The binder covers a mixed surface on its target, the Activator of Hsp90 ATPase homologue 1/2-like C-terminal domain-containing protein from Flavobacteriales. Aromatic and methionine side chains from the target's helices and strands form a nonpolar patch, bordered by acidic residues and occasional lysines. The starting design, a 90-residue minibinder, meets this surface with its first and third helices.

Target sequence: MKQLEFETEINAAPEKVWETMWSAENYGKWTPGHRYEGNWETASEMRFFDKDNNGMYNRVETHIPNRELKMKHLGWIMAGELDPQNWTDSEVTYFFEPTNSGTLLKIEINALDEFVDFYHGYIPKILANIKELAEN

Starting binder sequence: SATPEEYEEFSDIVNSVRYTYKRYREAMAAKEAGINVEEAEAELEEAKEIGEEELAIVEYQLENYDMDDFDTFTLEMLAVALENMIKELN

This is the structural model for those sequences.
């Protein structure tokens, strides 16, 4: 397990950044072809799918609208089938910190070693997409 | 970028691994319950052999196909799942 941190400054209010990321209308704009199922309630499951119905499902640990979302990774989705995993510490946290000019968006990932390179390649790209959409 | 044939092979390996993992989990559950244990153990041996072949295919695609970021992530996910199954069955 490796603890990873990423951040970007966004010239938009936290409420706008949150809506850009998590509204059903906007989710697929910054990660094209993707969708999710679930209601974001604490202790509930969220399912995240790519265009081929591959992905992950997670438990919501913390949900503070416009401020914080924390999810524990539960397992894979393989062509629409859930595959539970016994990960104890694999998780992601999103922080939306208000600033004088907008929002400092922070992503903290406690990552499986096998995905460290993927996250370093991918997360900066989605942060750039989110920033562009939120500031537009 | 990956060819249409390479994407077809990718789709095929995703479905193949999904089926292998289903067999593995069903056989593990049967073994833990003490139901048809000899058949369950034979199923686990077969799942391990198939999983080793599938892992080789997944690793070949990771090394040789120019897949997009998410399809690459899916291949990495499949490799981790197969490695964990194989390790458990050793």
């Amino acid at each position: 397990m490796k603890q990873l941190e990423f951040e970007t400054e966004i010239n938009a209010a936290p409420e706008k950044v949150w809506e850009t990321m998590w509204s059903a209308e906007n989710y697929g704009k910054w990660t094209p072809g993707h969708r999710y199922e679930g209601n974001w309630e604490t202790a509930s499951e969220m399912r995240f799918f790519d265009k081929d119905n591959n992905g992950m499902y997670n438990r919501v640990e913390t949900h503070i609208p416009n401020r914080e979302l924390k999810m524990k990774h539960l397992g894979w989705i393989m062509a629409g089938e859930l595959d539970p995993q016994n990960w104890t510490d694999s998780e992601v946290t999103y922080f939306f910190e208000p600033t004088n000019s907008g929002t400092l968006l922070k992503i903290e990932i406690n990552a499986l070693d096998e995905f460290v390179d993927f996250y370093h390649g991918y997360i900066p790209k989605i942060l750039a997409n989110i920033k562009e959409l939120a500031e537009n | 970028s990956a060819t249409p044939e390479e994407y077809e092979e990718f789709s095929d390996i995703v479905n193949s691994v999904r089926y292998t993992y289903k067999r593995y989990r069903e056989a593990m559950a049967a073994k833990e319950a003490g139901i048809n244990v000899e058949e369950a153990e034979a199923e686990l041996e077969e799942a391990k052999e198939i999983g080793e072949e599938e892992l080789a295919i997944v690793e070949y695609q990771l090394e040789n196909y120019d897949m997009d970021d998410f399809d690459t992530f899916t291949l990495e996910m499949l490799a981790v799942a197969l490695e964990n199954m194989i390790k458990e069955l050793n």

All structures and binding outcomes here are computed predictions, and none is measured. Each variant carries a substitution in the binder and is compared with the parent, meaning the best design so far.

## Variant 1: Asp69Leu

Binder Asp69, at the start of helix 3, forms a salt bridge with target Lys125. The Asp69Leu variant is predicted to engage the target less strongly than the parent. The complex cannot be modelled reliably, so the new contacts are unknown, but leucine has no charge to offer a lysine.

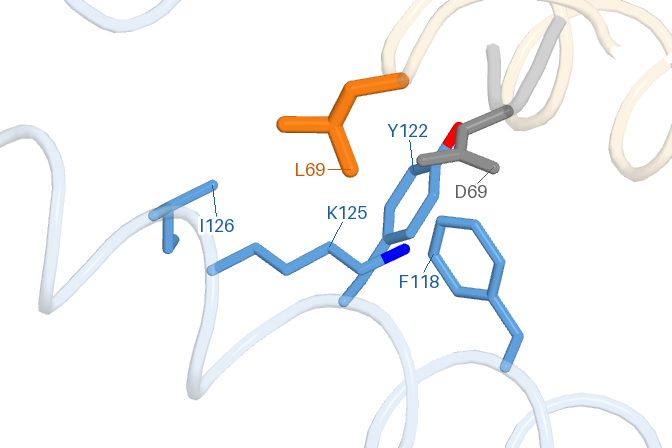
Asp69Leu is shown with target Phe118, Tyr122, Lys125 and Ile126, with the old side chain gray, the new one orange and target residues blue. Here and below, any dashes link polar atoms that lie close in one sampled model; the text goes by what most predictions agree on, which may be fewer bonds.

## Variant 2: Asp71His

Asp71, in binder helix 3, pairs with target Lys51 but lies near the like charges of target Asp50 and Asp52. The Asp71His variant is expected to bind about as well as the parent, and is not kept. Histidine hydrogen-bonds to target Asp52. This bond and the reduced repulsion may roughly repay the lost salt bridge.

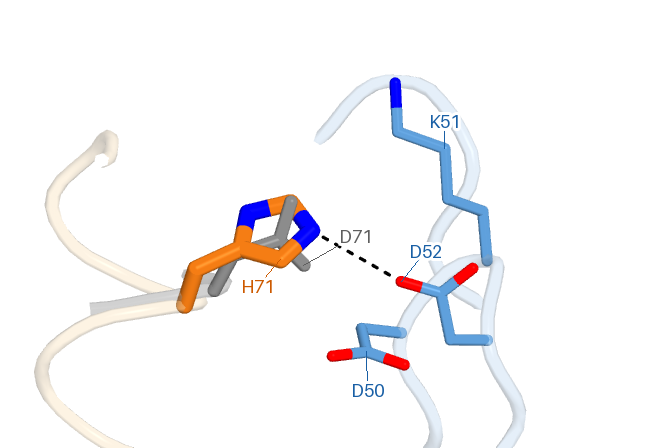
Asp71His is shown with target Asp50, Lys51 and Asp52.

## Variant 3: Met77Ile

Binder Met77, in the middle of helix 3, rests against target Trp76. The computed outcome of Met77Ile is a loss of engagement. No dependable binding arrangement emerges. Isoleucine is also nonpolar, but its shorter, branched side chain may fit the tryptophan less well than flexible methionine does.

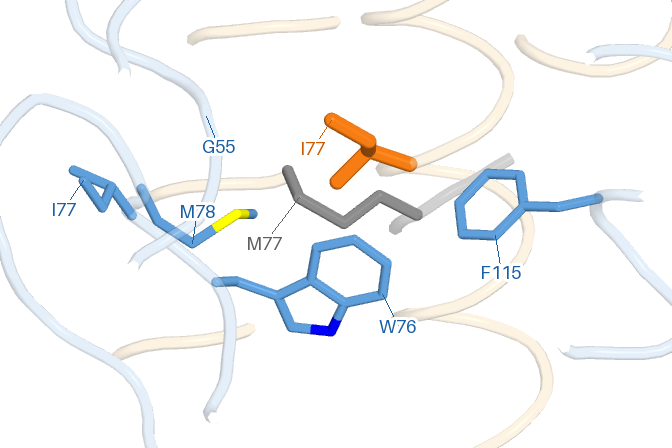
Met77Ile is shown with target Gly55, Trp76, Ile77, Met78 and Phe115.

## Variant 4: Met77Glu

Met77Glu replaces the same methionine, the partner of target Trp76, with an acid. The substitution reduces predicted affinity, and the binder's placement is again uncertain. Burying a carboxylate is costly, so the two results together suggest that this position needs both a suitable shape and nonpolar character.

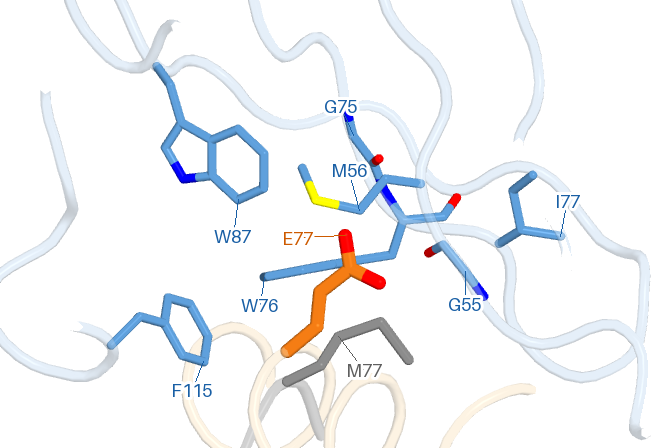
Met77Glu, laid onto the parent's pose, is shown with target residues including Met56, Trp76, Trp87 and Phe115.

## Variant 5: Asp69Tyr

Asp69Tyr puts an aromatic ring in place of the aspartate that pairs with target Lys125. It renders the modelled binder less sticky toward the target. There is no trustworthy complex to inspect, but tyrosine, like leucine, removes the negative charge, which is a plausible common cause.

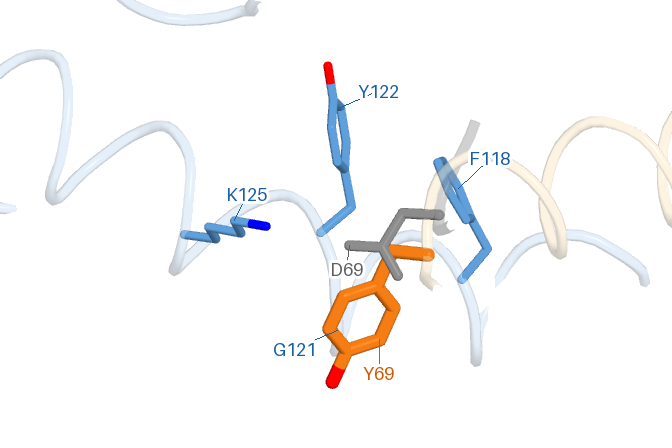
Asp69Tyr is shown with target Phe118, Gly121, Tyr122 and Lys125.

## Variant 6: Val80Lys

Binder Val80, in helix 3, lies against target Glu114 and Phe115. The Val80Lys variant is predicted to engage the target less strongly than the parent. Its contacts cannot be assigned with confidence. Although an acid is nearby, a long, charged side chain probably makes a poor neighbour for the phenylalanine.

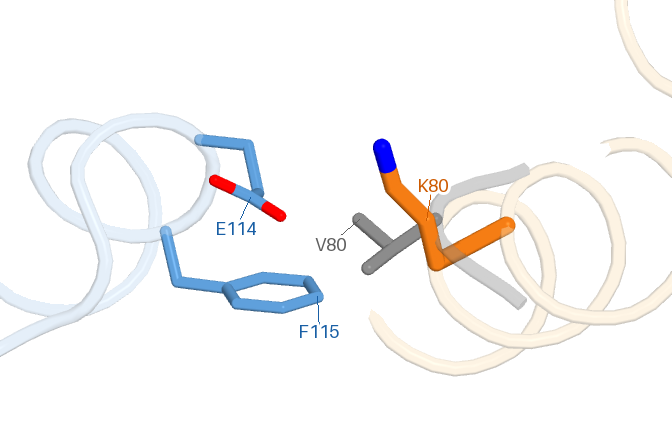
Val80Lys is shown with target Glu114 and Phe115.

## Variant 7: Arg25Leu

Arg25, in binder helix 1, forms a salt bridge with target Asp83, and both touches target Pro84 and hydrogen-bonds to its backbone. The Arg25Leu variant is expected to show weaker binding than the parent. Where it would sit is unclear, but leucine can supply neither polar interaction. The starting design remains the parent.

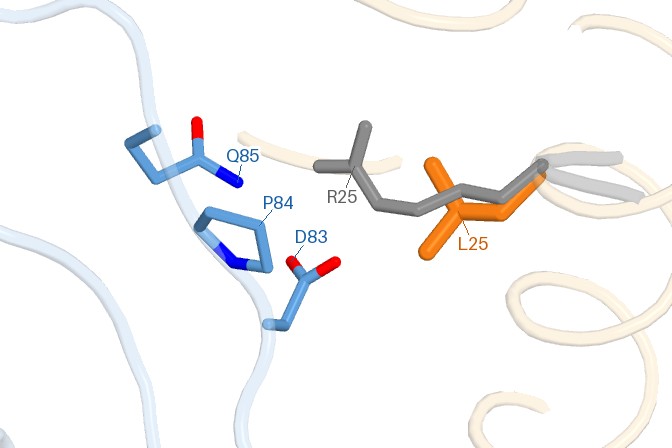
Arg25Leu, laid onto the parent's pose, is shown with target Asp83, Pro84 and Gln85.

## Variant 8: Glu76Ile

Binder Glu76, in helix 3, contacts target Phe115. The computed outcome of Glu76Ile is a large improvement in engagement, and this variant becomes the parent.

Isoleucine fits against target Glu114, Phe115 and Phe118. The likely benefit is that a nonpolar side chain now covers the aromatic rings, while a negative charge disappears from the neighbourhood of a target glutamate. The surrounding interface also adjusts. Binder Asp69 and Thr72 gain contact with target Phe118, and binder Phe70 with target Thr31. In helix 1, binder Val17 and Arg25 lose their packing against target Met78 and Pro84, respectively.

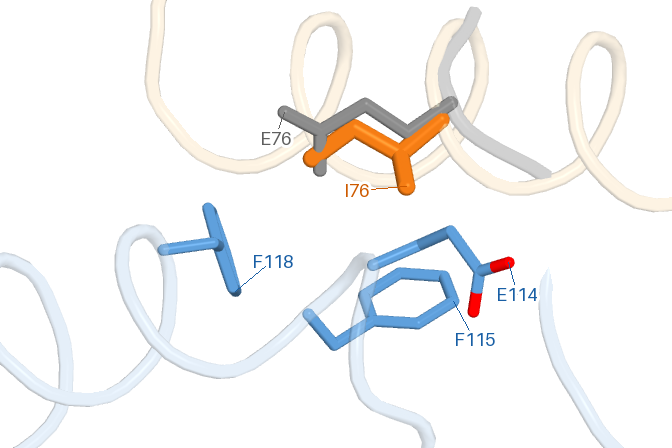
Glu76Ile is shown with target Glu114, Phe115 and Phe118.

## Variant 9: Phe73Gly

Binder Phe73 reaches from helix 3 to target Met56, Trp76, Phe115 and Phe118. The Phe73Gly substitution reduces predicted affinity. Glycine only grazes the two target phenylalanines, and neighbouring contacts rearrange. Removing the ring probably leaves a gap in the nonpolar centre of the interface, and glycine may also destabilize the helix.

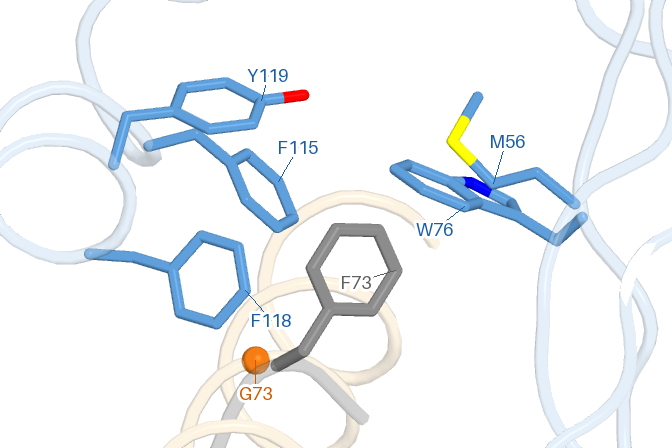
Phe73Gly is shown with target Met56, Trp76, Phe115, Phe118 and Tyr119.

## Variant 10: Ile76Met

Ile76Met gives a longer, unbranched side chain to the position touching target Glu114, Phe115 and Phe118. It makes the modelled binder less sticky than the parent. Methionine keeps both rings but loses the glutamate, and binder Phe70 and Thr72 part from target Thr31 and Phe118, respectively. Shape apparently matters here as well as nonpolar character.

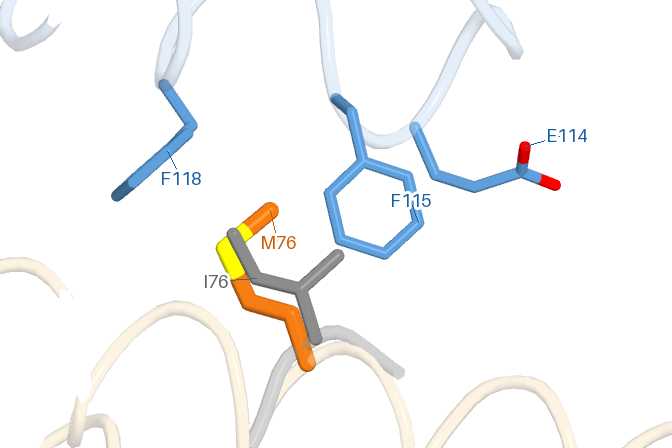
Ile76Met is shown with target Glu114, Phe115 and Phe118.

## Variant 11: Ile76Val

Ile76Val shortens the same isoleucine, which spans target Glu114, Phe115 and Phe118, by one carbon. This variant is predicted to engage the target far less strongly than the parent. Valine retains the first two partners but not target Phe118. Binder Asp69 also loses that ring, and binder Phe70 trades target Thr31 and Tyr122 for Asp50. Isoleucine seems to combine the reach that valine lacks with the branching that methionine lacks.

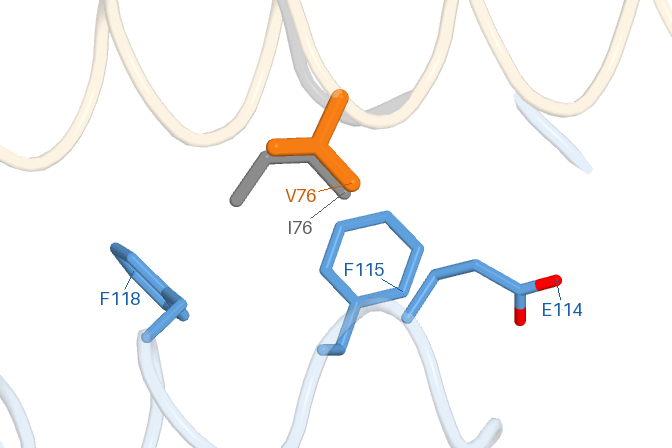
Ile76Val is shown with target Glu114, Phe115 and Phe118.

## Variant 12: Arg25Leu

In the parent carrying Ile76, binder Arg25 still pairs with target Asp83 and hydrogen-bonds to the backbone of target Pro84. Here too, Arg25Leu is expected to weaken binding. Leucine merely brushes the aspartate, which supports the inference that the arginine's polar interactions matter in both backgrounds.

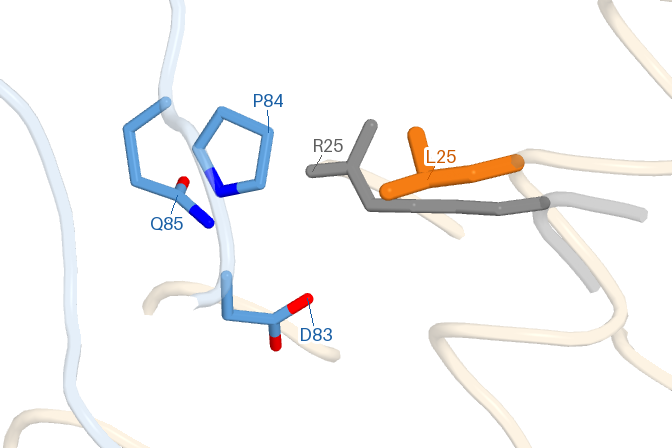
Arg25Leu is shown with target Asp83, Pro84 and Gln85.

## Variant 13: Asp69Leu

Binder Asp69 now touches target Phe118 and Tyr122 as well as pairing with target Lys125. The computed outcome of Asp69Leu in this parent is a large loss. Leucine retains only the tyrosine, and binder Thr72 loses target Phe118. Even beside aromatic rings, a nonpolar side chain seems unable to make up for the salt bridge.

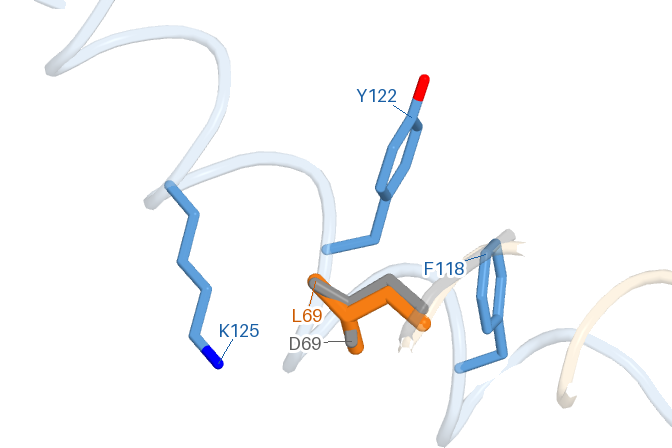
Asp69Leu is shown with target Phe118, Tyr122 and Lys125.

## Variant 14: Phe70Asp

Binder Phe70, early in helix 3, leans on target Thr31, His34 and Tyr122. The Phe70Asp substitution enhances predicted affinity and is carried forward with Ile76.

Aspartate hydrogen-bonds to target His34 and forms a salt bridge with target Lys51, though it also lies against the like-charged target Asp50. Farther along the helix, binder Val80 and Asn84 gain contact with target Trp87. The target's polar loops probably suit a small hydrogen-bonding group better than a bulky ring, enough to outweigh the repulsion.

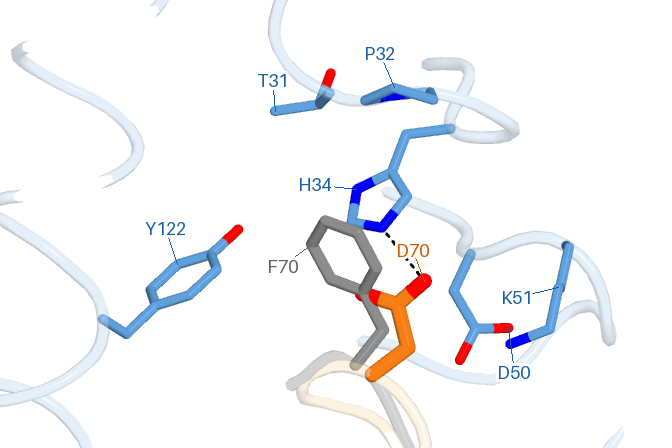
Phe70Asp is shown with target Thr31, Pro32, His34, Asp50, Lys51 and Tyr122.

## Variant 15: Tyr21Arg

Binder Tyr21, in helix 1, rests against target Asp83. Tyr21Arg renders the modelled binder stickier toward the target, and this variant becomes the parent.

Arginine keeps that contact, adds a salt bridge to the same aspartate and reaches target Met78. Binder Arg25 gains a salt bridge with target Glu81 while giving up its hydrogen bond to target Pro84. A better charge match with this acidic strand is the likely explanation.

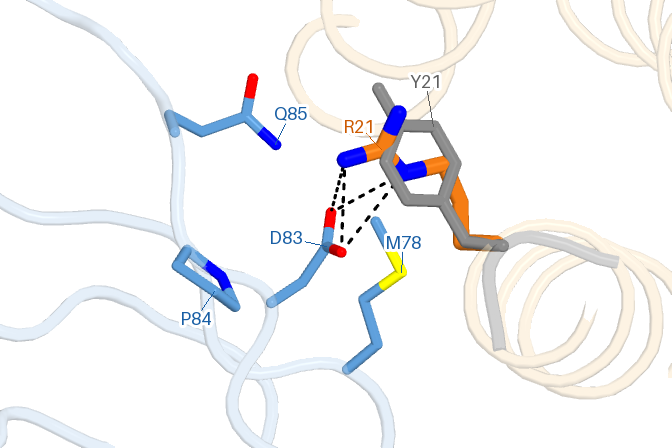
Tyr21Arg is shown with target Met78, Asp83, Pro84 and Gln85.

## Variant 16: Arg18Ala

Arg18, in binder helix 1, touches target Met78 and forms a salt bridge with target Glu81. The Arg18Ala variant is predicted to engage the target about as strongly as the parent, which stays unchanged. Alanine keeps the methionine contact, and binder Arg25 gains a hydrogen bond to the backbone of target Leu82. The lost bridge may be dispensable because binder Arg25 already pairs with the same glutamate.

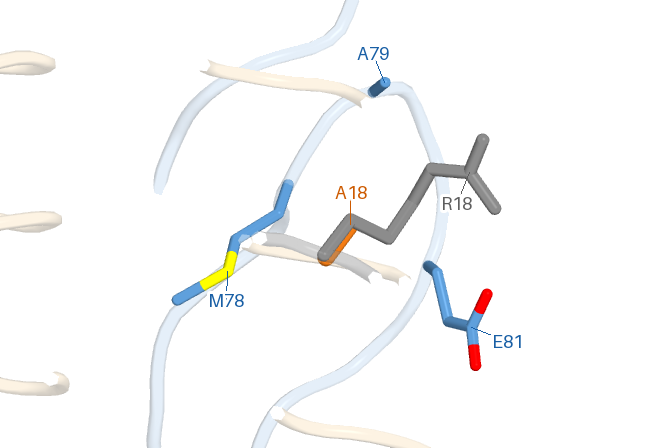
Arg18Ala is shown with target Met78, Ala79 and Glu81.

## Variant 17: Phe10Tyr

Binder Phe10, in helix 1, makes only glancing contact with target Asp52 and Asn54. The Phe10Tyr variant is expected to show binding on par with the parent, and is not kept. Tyrosine remains just as peripheral, so its hydroxyl apparently finds no useful partner.

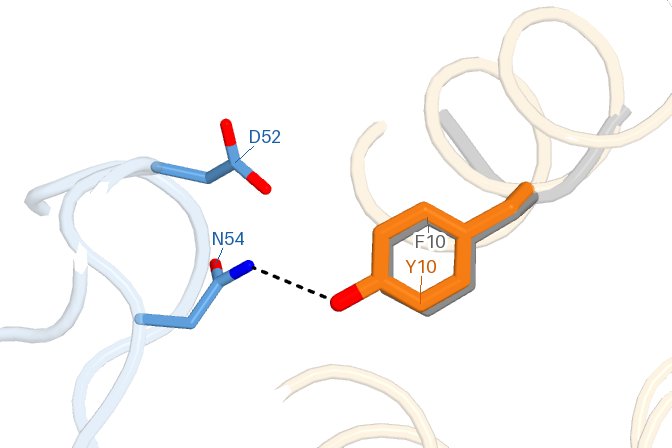
Phe10Tyr is shown with target Asp52 and Asn54.

## Variant 18: Ala81Val

Binder Ala81, in helix 3, scarcely reaches target Trp76, Met78, Asp83 and Gln85. The computed outcome of Ala81Val is essentially no change, and the parent is retained. Valine sits against target Trp76 and Met78, and binder Arg25, Phe73 and Met77 gain packing too. The contacts do not explain why no benefit follows.

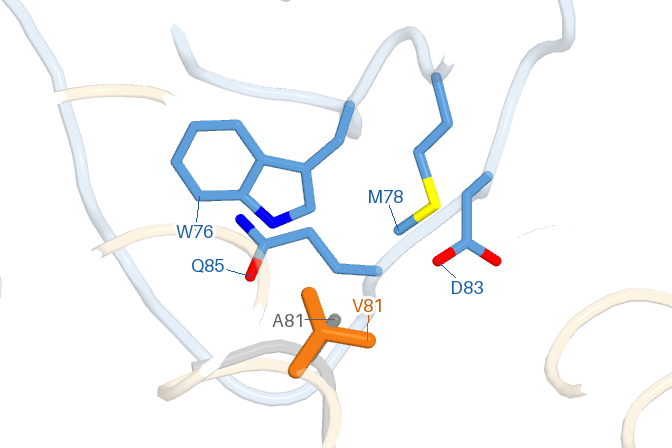
Ala81Val is shown with target Trp76, Met78, Asp83 and Gln85.

## What the target asks of a binder

The best design is variant 15, which carries Tyr21Arg + Phe70Asp + Glu76Ile. It is predicted to bind far better than the starting design, and its interface is modelled with confidence.

Final binder sequence: SATPEEYEEFSDIVNSVRYTRKRYREAMAAKEAGINVEEAEAELEEAKEIGEEELAIVEYQLENYDMDDDDTFTLIMLAVALENMIKELN

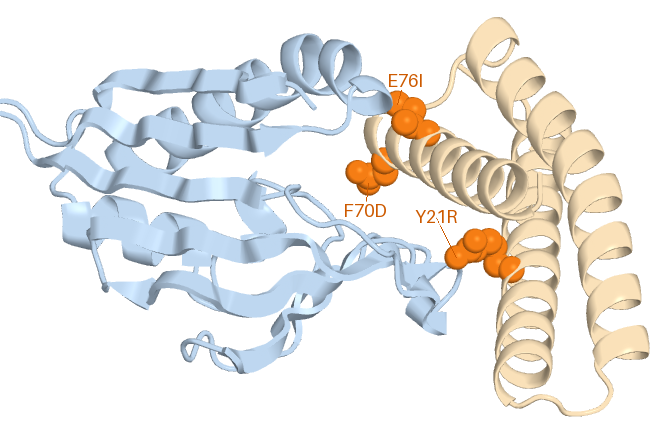
The final complex is shown with the target pale blue, the binder pale orange and the side chains that differ from the start as orange spheres.

The predictions favor a nonpolar face on binder helix 3, covering target Trp76, Phe115 and Phe118. It consists of phenylalanine at position 73, isoleucine at 76, methionine at 77 and valine at 80. Charged side chains on this face are best avoided, as is removing the ring at 73. Even conservative replacements at 76 and 77 lower predicted binding.

Around this centre, the predictions favor polar side chains matched to their neighbours. Binder Asp69 pairs with target Lys125, binder Asp70 hydrogen-bonds to target His34, and binder Arg21 and Arg25 meet the acidic strand bearing target Glu81 and Asp83. Binder positions 10, 18, 71 and 81 each tolerate the one alternative tried, whereas the predictions favor keeping a negative charge at 69 and a positive charge at 25 over hydrophobic replacements.